Designing a minibinder for a gammaproteobacterial orphan protein

The target is an orphan protein from Gammaproteobacteria, or possibly one domain of it: MKQLSCSEQEKVGLEHQAAKIFMRCYERESGHEIRHLWHNKPRKPDVSCKLDGKRLDLEIAHLYGTELEAKQILGRHLDDKTCAELRQLTAHTEPEARLVKALNRILLNKSGKYYRSERVWLVIRNAHPAWDREQIEALQHEIDVPPAHPFEQIWMVGDWEGKSGIVKLYP

The starting binder is an 82-residue minibinder: MTPEERKEAGNKALDFIFQAAAILVPGNTTPAGLAKAEDHLNRAMRYIEEAQRSDPTDLTALYYHRAVLRHLESVRERQAAN

The predicted pose of the binder on its target:
């Protein structure tokens, strides 16, 4: 019995959704079976699954254009004034530079984590509405994967719903 | 159109894409919301196509075009699920 707060339930739901989308894309693109998702509750890595019948753990991150954008779009409906403020921020910032900086910050932060797991992949789901896999691939050489990190592989889901597929950032 | 006008068209397109994305939060299938999101996406596309006619090699316009199509597909899928 474990009653999660509303905020914790929303986080678990987003991580579960991101993992399912990644696994679907991974099976389609690689041909390997990756199934049987479960959430590790407060423990890290966030979720686990079976890759070709063997345990694989996944750490989930979401890439947003801004923190305000993330909280407004994913947590609740936005009012007109909030939408206007977010539009102003988005319209006056080069999307490629901002998102690359945000992505490199996620990679740096995650590179310093420790996991009690034999195999951990990092899966970063892109939430920016104007990016997809093609744009990420075009900018891949500007993505700075730290030389030391705990992940066997690092992936991005190219867009929120996974329609454009996935990109491997490491190795 | 000038490079400055093309950049402004791209900015207007991005603004409409963002407005649509704000409506298309997970679980939103209300017919009024989907219609409004589709209208925003159609407006974005008009600016994108202007930019593309001005410079067919504009990568920003190409990426925004793909984003609009992807969001329109999401709208249509949600409409069909209703």
């Amino acid at each position: 019995m474990k009653q999660l707060s509303c905020s914790e339930q929303e986080k678990v739901g987003l991580e579960h959704q991101a993992a399912k989308i990644f696994m679907r894309c991974y099976e389609r693109e690689s041909g390997h079976e990756i199934r049987h998702l479960w959430h590790n509750k407060p423990r890290k890595p966030d979720v686990s699954c079976k890759l070709d019948g063997k345990r694989l753990d996944l750490e989930i991150a979401h890439l947003y254009g801004t923190e305000l954008e993330a909280k407004q779009i994913l947590g609740r409906h936005l009012d007109d004034k909030t939408c206007a403020e977010l539009r102003q921020l988005t319209a006056h910032t080069e999307p490629e530079a901002r998102l690359v900086k945000a992505l490199n910050r996620i990679l740096l932060n995650k590179s310093g984590k420790y996991y009690r797991s034999e195999r951990v992949w990092l899966v970063i789901r892109n939430a920016h509405p104007a990016w997809d896999r093609e744009q990420i691939e075009a900018l891949q050489h500007e993505i700075d994967v730290p030389p030391a990190h705990p992940f066997e592989q690092i992936w991005m889901v190219g867009d929120w719903e996974g329609k454009s597929g996935i990109v491997k950032l490491y190795p | 159109m000038t490079p400055e006008e093309r950049k402004e068209a791209g900015n207007k397109a991005l603004d409409f894409i963002f407005q649509a994305a704000a409506i298309l939060v997970p679980g939103n299938t209300t017919p009024a919301g989907l219609a409004k999101a589709e209208d925003h996406l159609n407006r974005a596309m008009r600016y994108i196509e202007e930019a593309q006619r001005s410079d067919p090699t504009d990568l920003t316009a190409l990426y925004y075009h793909r984003a609009v199509l992807r969001h329109l597909e999401s709208v249509r899928e949600r409409q069909a699920a209703n």

Binder helices 1 and 3 meet a site built around the target's Pro129–Ala130–Trp131 loop, neighbouring helices, and a charged loop carrying Asp159, Glu161 and Lys163. Every structure and binding outcome here is computed rather than measured. Each round makes substitutions in the best binder so far, called the reference.

Q: What happens to binding with Tyr63→Phe, where the tyrosine rests against target Gln135?

A: Predicted binding stays about level, so the reference stands. Phenylalanine touches target Glu134, Gln135 and Ala138, and the hydroxyl seems dispensable.

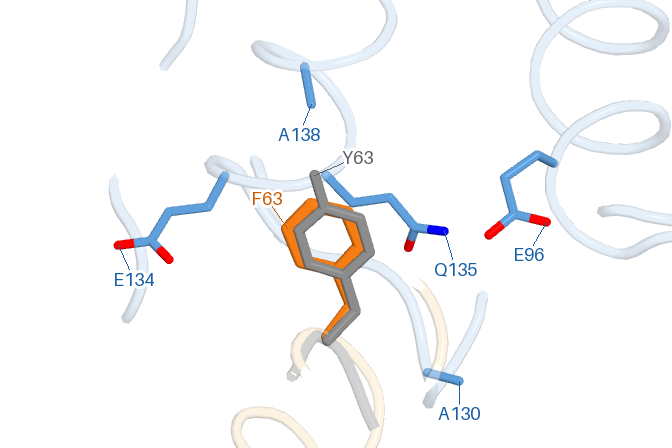
Tyr63→Phe near target Glu134, Gln135 and Ala138, with the old side chain gray, the new one orange and target residues blue. Throughout, dashed lines are the polar contacts of just the one model drawn; a bond that most other predictions lack is treated as absent in the text.

Q: Does Tyr64→Met, replacing a ring that lies against target Ala130, affect binding?

A: It seems to: predicted binding weakens, and Tyr64 stays. The variant cannot be placed reliably; perhaps a flexible chain covers the alanine less well than a ring.

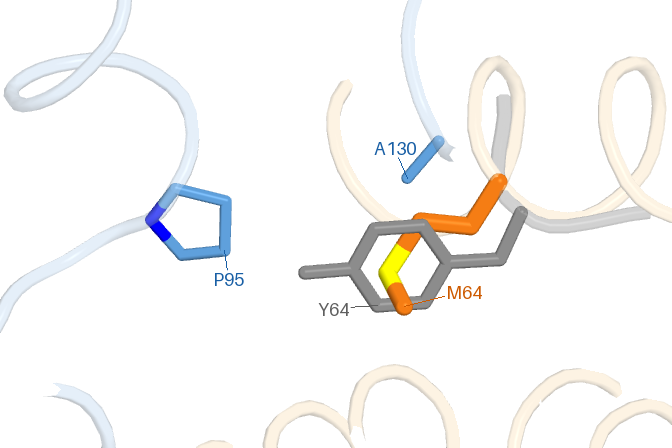
Tyr64→Met near target Pro95 and Ala130.

Q: Binder His71 touches target Pro129 and hydrogen-bonds to its backbone. Is His71→Arg a gain, loss, or wash?

A: A large predicted loss, so it is discarded. No dependable binding arrangement emerges. Arginine can donate hydrogen bonds too, but may lack the shape to fit against the proline.

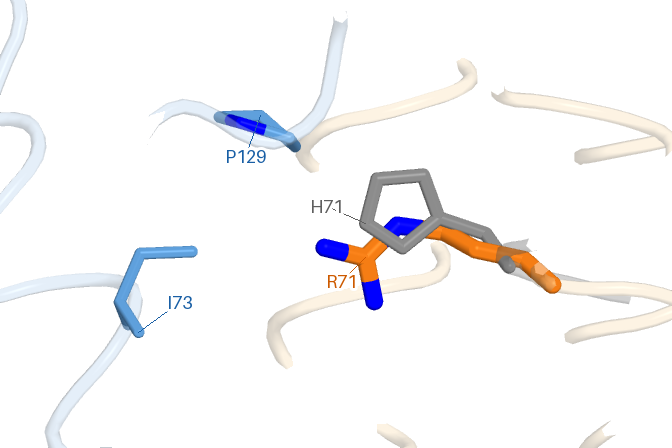
His71→Arg near target Ile73 and Pro129.

Q: Could Gln19→Lys/Leu62→Lys, at positions without stable target contacts, tighten the hold?

A: Yes, a tighter hold is predicted, and this becomes the reference. Neither lysine touches the target consistently in this model, so the contacts leave the gain unexplained.

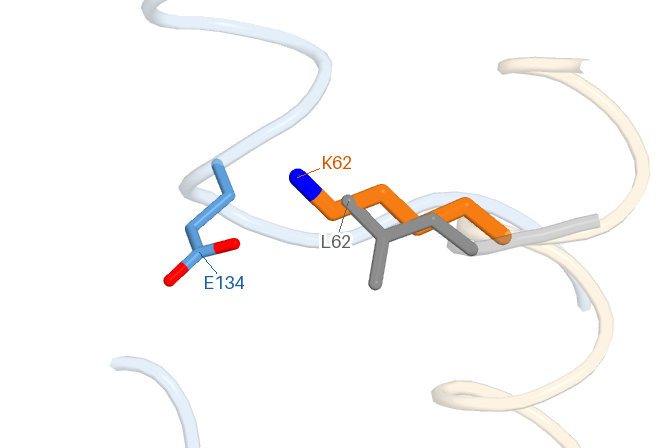
Leu62→Lys near target Glu134.

Q: Binder Arg66 forms salt bridges with target Asp132 and Glu134. What happens with Arg66→Gly?

A: Predicted binding improves, and the substitution is carried forward. Glycine makes no lasting target contact, so the reason is unclear, though exposed salt bridges often contribute less than their appearance suggests.

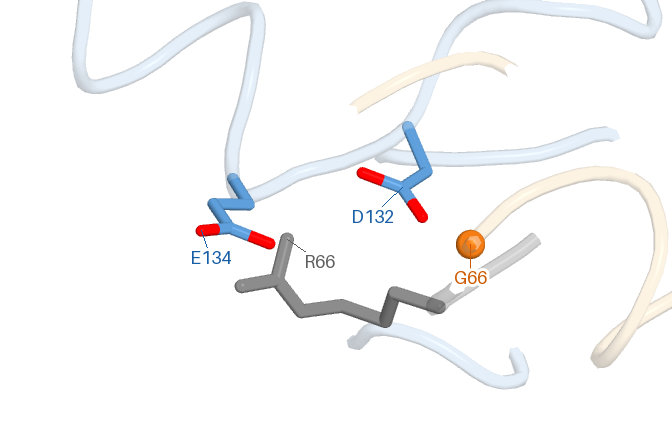
Arg66→Gly near target Asp132 and Glu134.

Q: Does Ser74→Thr affect binding, given that the serine hydrogen-bonds to target Glu161?

A: It seems to: modelled binding improves, and Thr74 joins the reference. The hydrogen bond remains, and the added methyl group may help orient the hydroxyl.

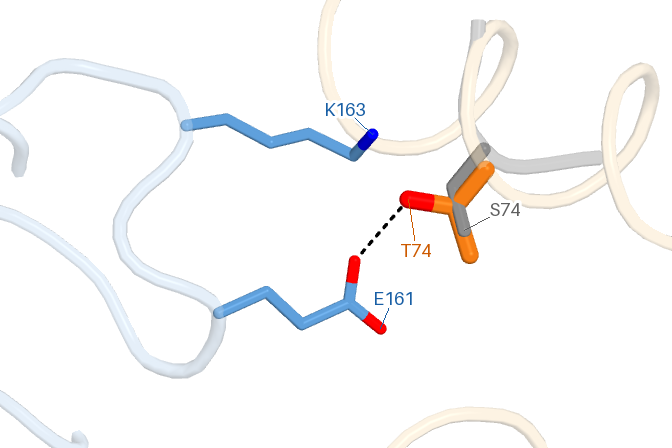
Ser74→Thr near target Glu161 and Lys163.

Q: Binder Phe18 touches target Glu69, Ile73, His128 and Pro129, and binder Ala67 meets target Ala130. Binder Arg70 hydrogen-bonds to the target backbone at Pro129 and Trp131 and pairs with Asp132 and Asp159. Is Phe18→Asn/Ala67→Val/Arg70→Val a gain, loss, or wash?

A: A large computed loss, and none is kept. The binder's placement becomes uncertain. Lost aromatic packing, crowding and lost polar bonds are all plausible causes that this round cannot separate.

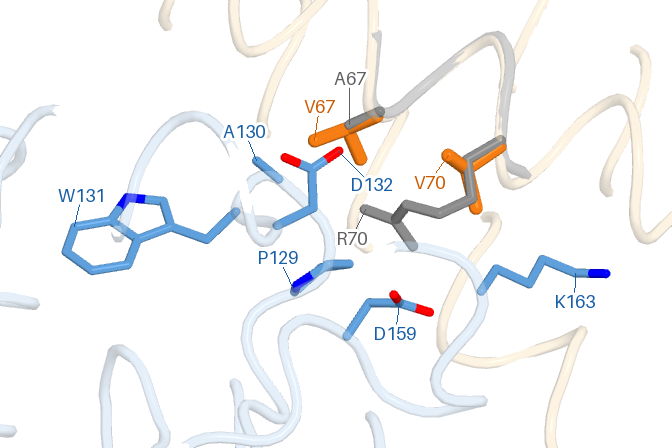
Arg70→Val and Ala67→Val, overlaid on the earlier pose, near target Ala130, Trp131, Asp132 and Asp159.

Q: Binder Leu14 grazes target His128 and Ala130, binder Ala22 grazes target Gln72, and binder Arg70 links the two target loops. Could Leu14→Glu/Ala22→Leu/Arg70→Tyr tighten the hold?

A: No, the predicted hold is far looser, and the reference stands. No trustworthy complex emerges. Losing the arginine is again a suspect, although the other substitutions may share the blame.

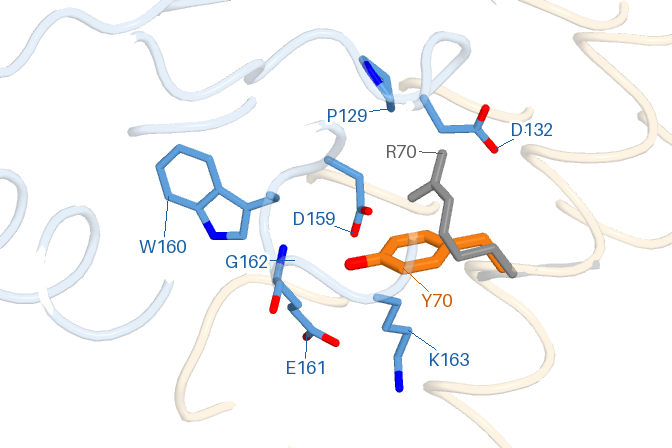
Arg70→Tyr, overlaid on the earlier pose, near target Asp132, Asp159 and Lys163.

Q: What happens with Ala22→Leu/Ala67→Pro, where the first alanine skims target Gln72 and the second sits against target Ala130?

A: Predicted binding deteriorates sharply, so both alanines stay. The leucine still only skims target Gln72, while the proline touches target Ala130, Trp131 and Gln135. Binder Arg70 loses its bond to target Pro129, and binder Lys62 loses a salt bridge to target Glu134 seen in the current reference. Proline may distort helix 3, but its effect is not isolated.

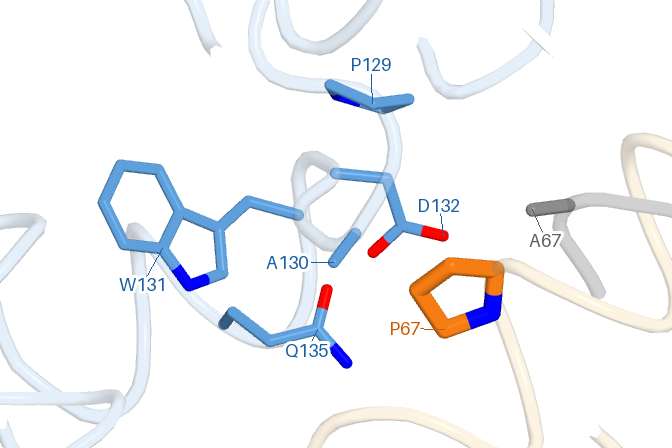
Ala67→Pro near target Ala130, Trp131 and Gln135.

Q: Does Arg70→Lys affect binding, at the position that engages the target's loop backbone, Asp132 and Asp159?

A: It seems to: predicted binding weakens greatly, and arginine stays. Lysine merely brushes target Asp132. Positive charge alone appears insufficient, probably because arginine's broad guanidinium group can bond to several partners at once.

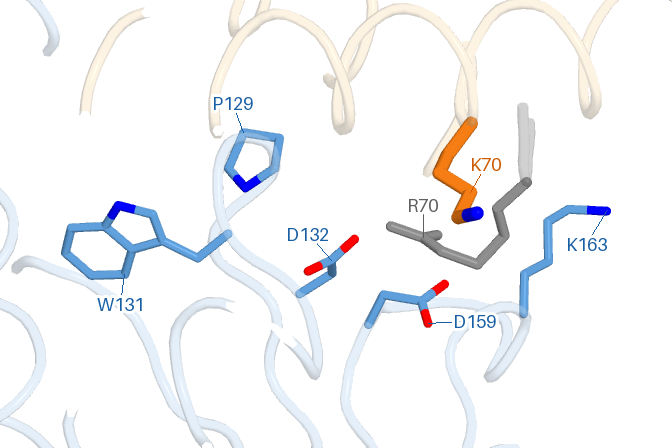
Arg70→Lys near target Pro129, Trp131, Asp132 and Asp159.

Q: Binder Tyr63 now leans on target Glu134 and Gln135. Is Tyr63→Arg a gain, loss, or wash?

A: A predicted loss, so it is dropped. Arginine still touches target Gln135 and forms a salt bridge with target Glu96, but binder Lys62 loses its bridge to target Glu134. The new pairing may not repay what it disturbs.

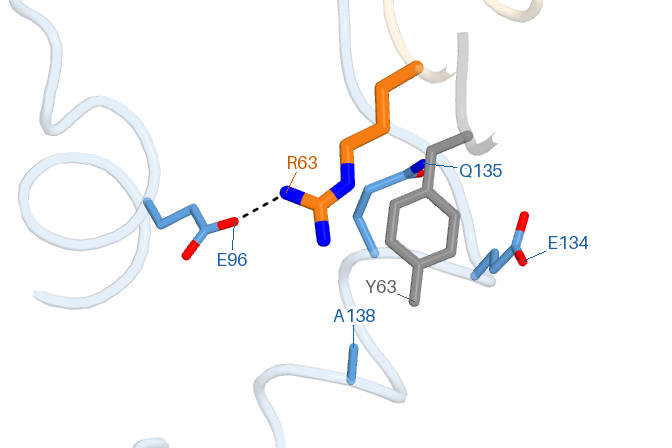
Tyr63→Arg near target Glu96, Glu134 and Gln135.

Q: Could Lys7→Arg tighten the hold, where the lysine forms a salt bridge with target Glu94?

A: No, the modelled hold stays similar, and the reference is unchanged. Arginine finds no regular partner, suggesting that this bridge matters little.

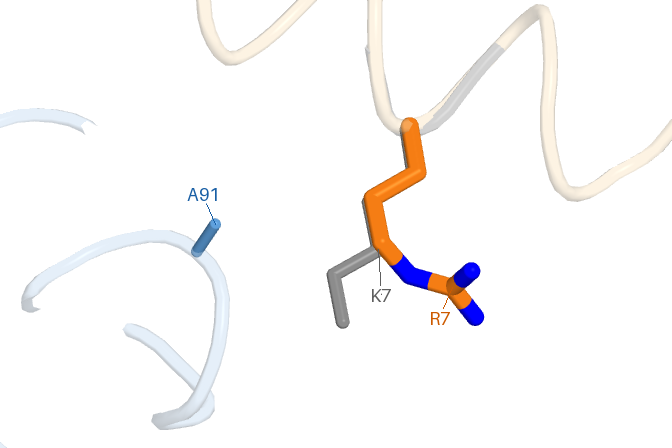
Lys7→Arg near target Ala91, with the old binder overlaid on the new pose.

Q: What happens with Ala21→Lys, where the alanine nestles against target Pro129?

A: Binding is predicted to deteriorate badly, so alanine stays. The variant has no convincing position on the target; a long, charged chain probably cannot fit where the methyl group sits.

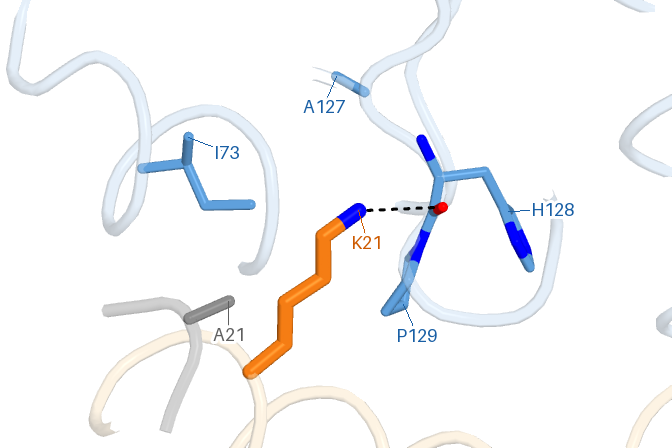
Ala21→Lys near target Ile73, His128 and Pro129.

Q: Binder Glu77 forms a salt bridge with target Lys163. Does Glu77→Tyr affect binding?

A: It seems to: computed binding is far weaker, and glutamate stays. The bound arrangement becomes uncertain, possibly through the lost charge pair or the ring's bulk.

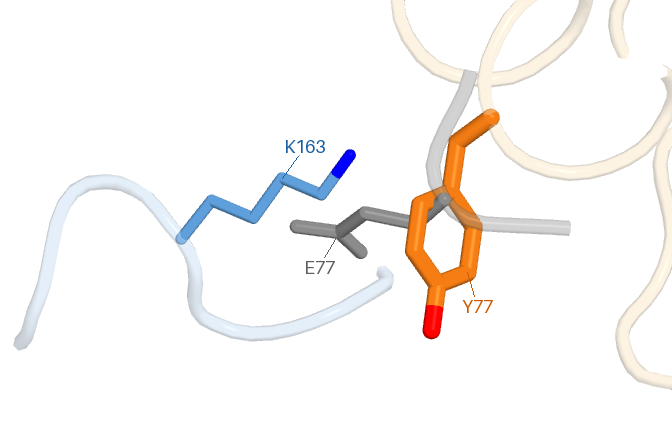
Glu77→Tyr near target Lys163.

Q: Binder Asn11 and Gly66 lack stable target contacts, while binder Tyr63 rests on target Glu134 and Gln135. Is Asn11→Gly/Tyr63→Ser/Gly66→Arg a gain, loss, or wash?

A: A predicted gain, and all three enter the reference. Glycine lightly touches target Arg87 and Thr90, serine hydrogen-bonds to target Gln135 and the Ala130 backbone, and the restored arginine bridges to target Asp132 and Glu134. Binder Asp15 also regains a salt bridge with target Arg87. The smaller residues may let the helices settle differently, but no single substitution can take the credit.

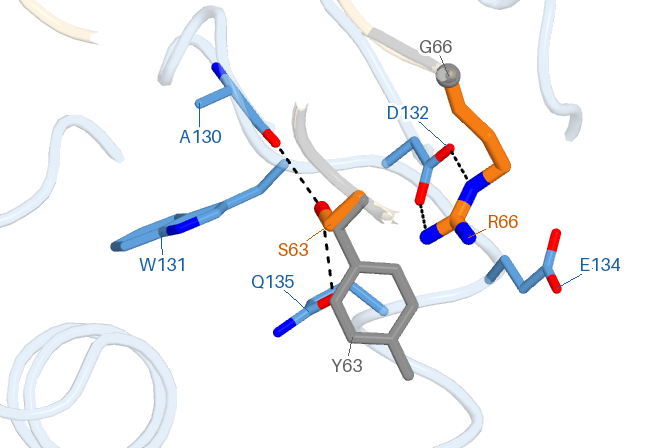
Tyr63→Ser and Gly66→Arg near target Ala130, Asp132, Glu134 and Gln135, with the old binder overlaid on the new pose.

Q: Binder Gly11 and Ser63 make the contacts just described, and binder Asp15 touches target Cys83 while pairing with target Arg87. Could Gly11→Gln/Asp15→Thr/Ser63→Phe tighten the hold?

A: No, a far looser hold is predicted, and the reference stands. Glutamine and threonine find no consistent partners, and phenylalanine simply lies against target Gln135. The lost salt bridge and hydrogen bonds may both contribute.

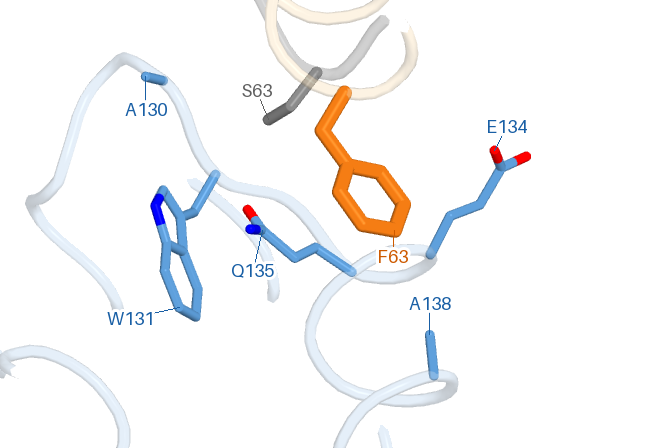
Ser63→Phe near target Ala130 and Gln135.

Q: What happens with His71→Trp, where the histidine rests on target Pro129 and bonds to its backbone?

A: Predicted binding stays about level, so histidine remains. Tryptophan keeps both interactions and also reaches target Trp160. A ring with a hydrogen-bond donor seems to suit this spot better than arginine does.

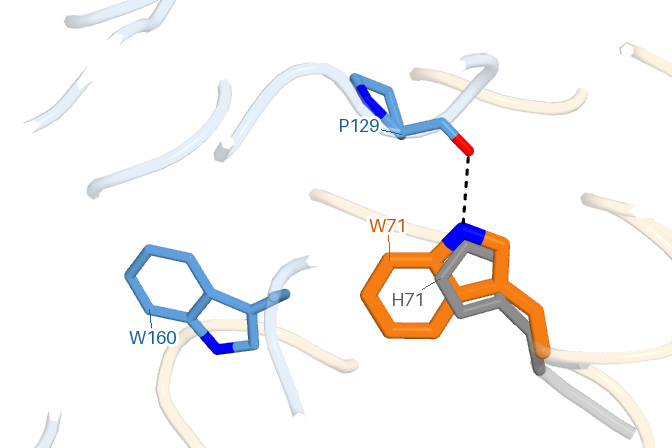
His71→Trp near target Pro129 and Trp160.

Q: Binder Lys19 brushes target Leu78 and Cys83, while binder Arg70 bonds to target Asp132, Asp159 and the Trp131 backbone. Does Lys19→Thr/Arg70→Phe affect binding?

A: It seems to: predicted binding weakens greatly, and neither is kept. Threonine grazes target Gln72, and phenylalanine lies against target Asp159 and Lys163 without the arginine's polar bonds. Their loss is the likelier cause, judging from Arg70→Lys.

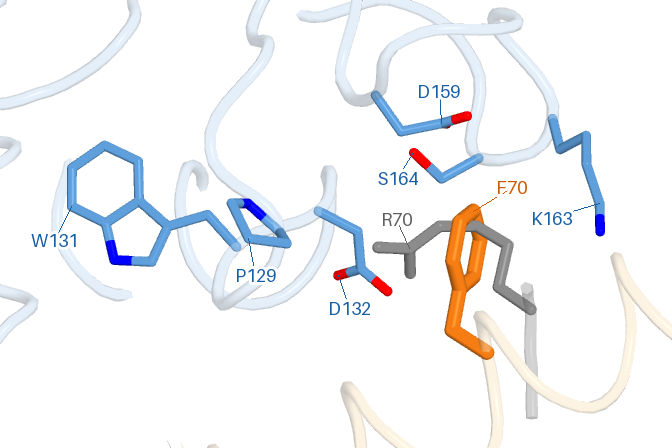
Arg70→Phe near target Trp131, Asp132, Asp159 and Lys163.

The best design carries Asn11→Gly/Gln19→Lys/Leu62→Lys/Tyr63→Ser/Ser74→Thr. Its interface is confidently modelled, and it is predicted to bind far better than the start: MTPEERKEAGGKALDFIFKAAAILVPGNTTPAGLAKAEDHLNRAMRYIEEAQRSDPTDLTAKSYHRAVLRHLETVRERQAAN

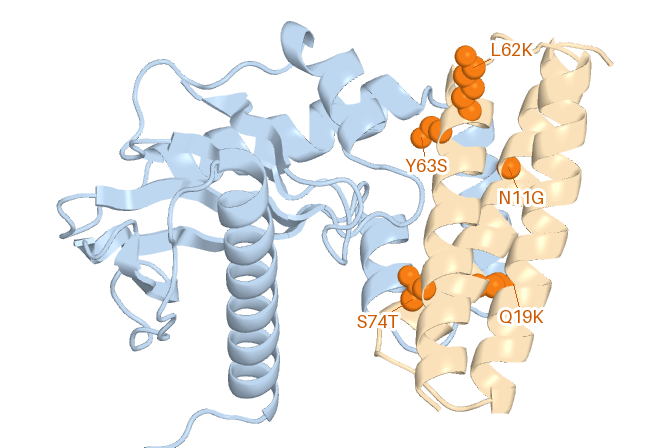
The final complex, with the target pale blue, the binder pale orange and side chains that differ from the start as orange spheres.

The predictions favor a binder that fits closely around target Pro129 and Ala130. On the binder, that means arginine at 70 to link the target's loop backbone and aspartates, a hydrogen-bonding ring at 71, tyrosine at 64 and a small residue at 21. Binder Phe18, Ala67 and Asp15 also look worth keeping, though they are tested only in combinations.

Around that core, the models favor binder Thr74 facing target Glu161 and binder Glu77 facing target Lys163. Binder Gly11, Ser63 and Arg66 are favored as a set, although removing that arginine helps in an earlier setting, and the lysines at 19 and 62 are favored as a pair. The predictions argue against replacing binder Arg70 even with lysine, against lysine at 21 or arginine at 63 or 71, and probably against proline within helix 3.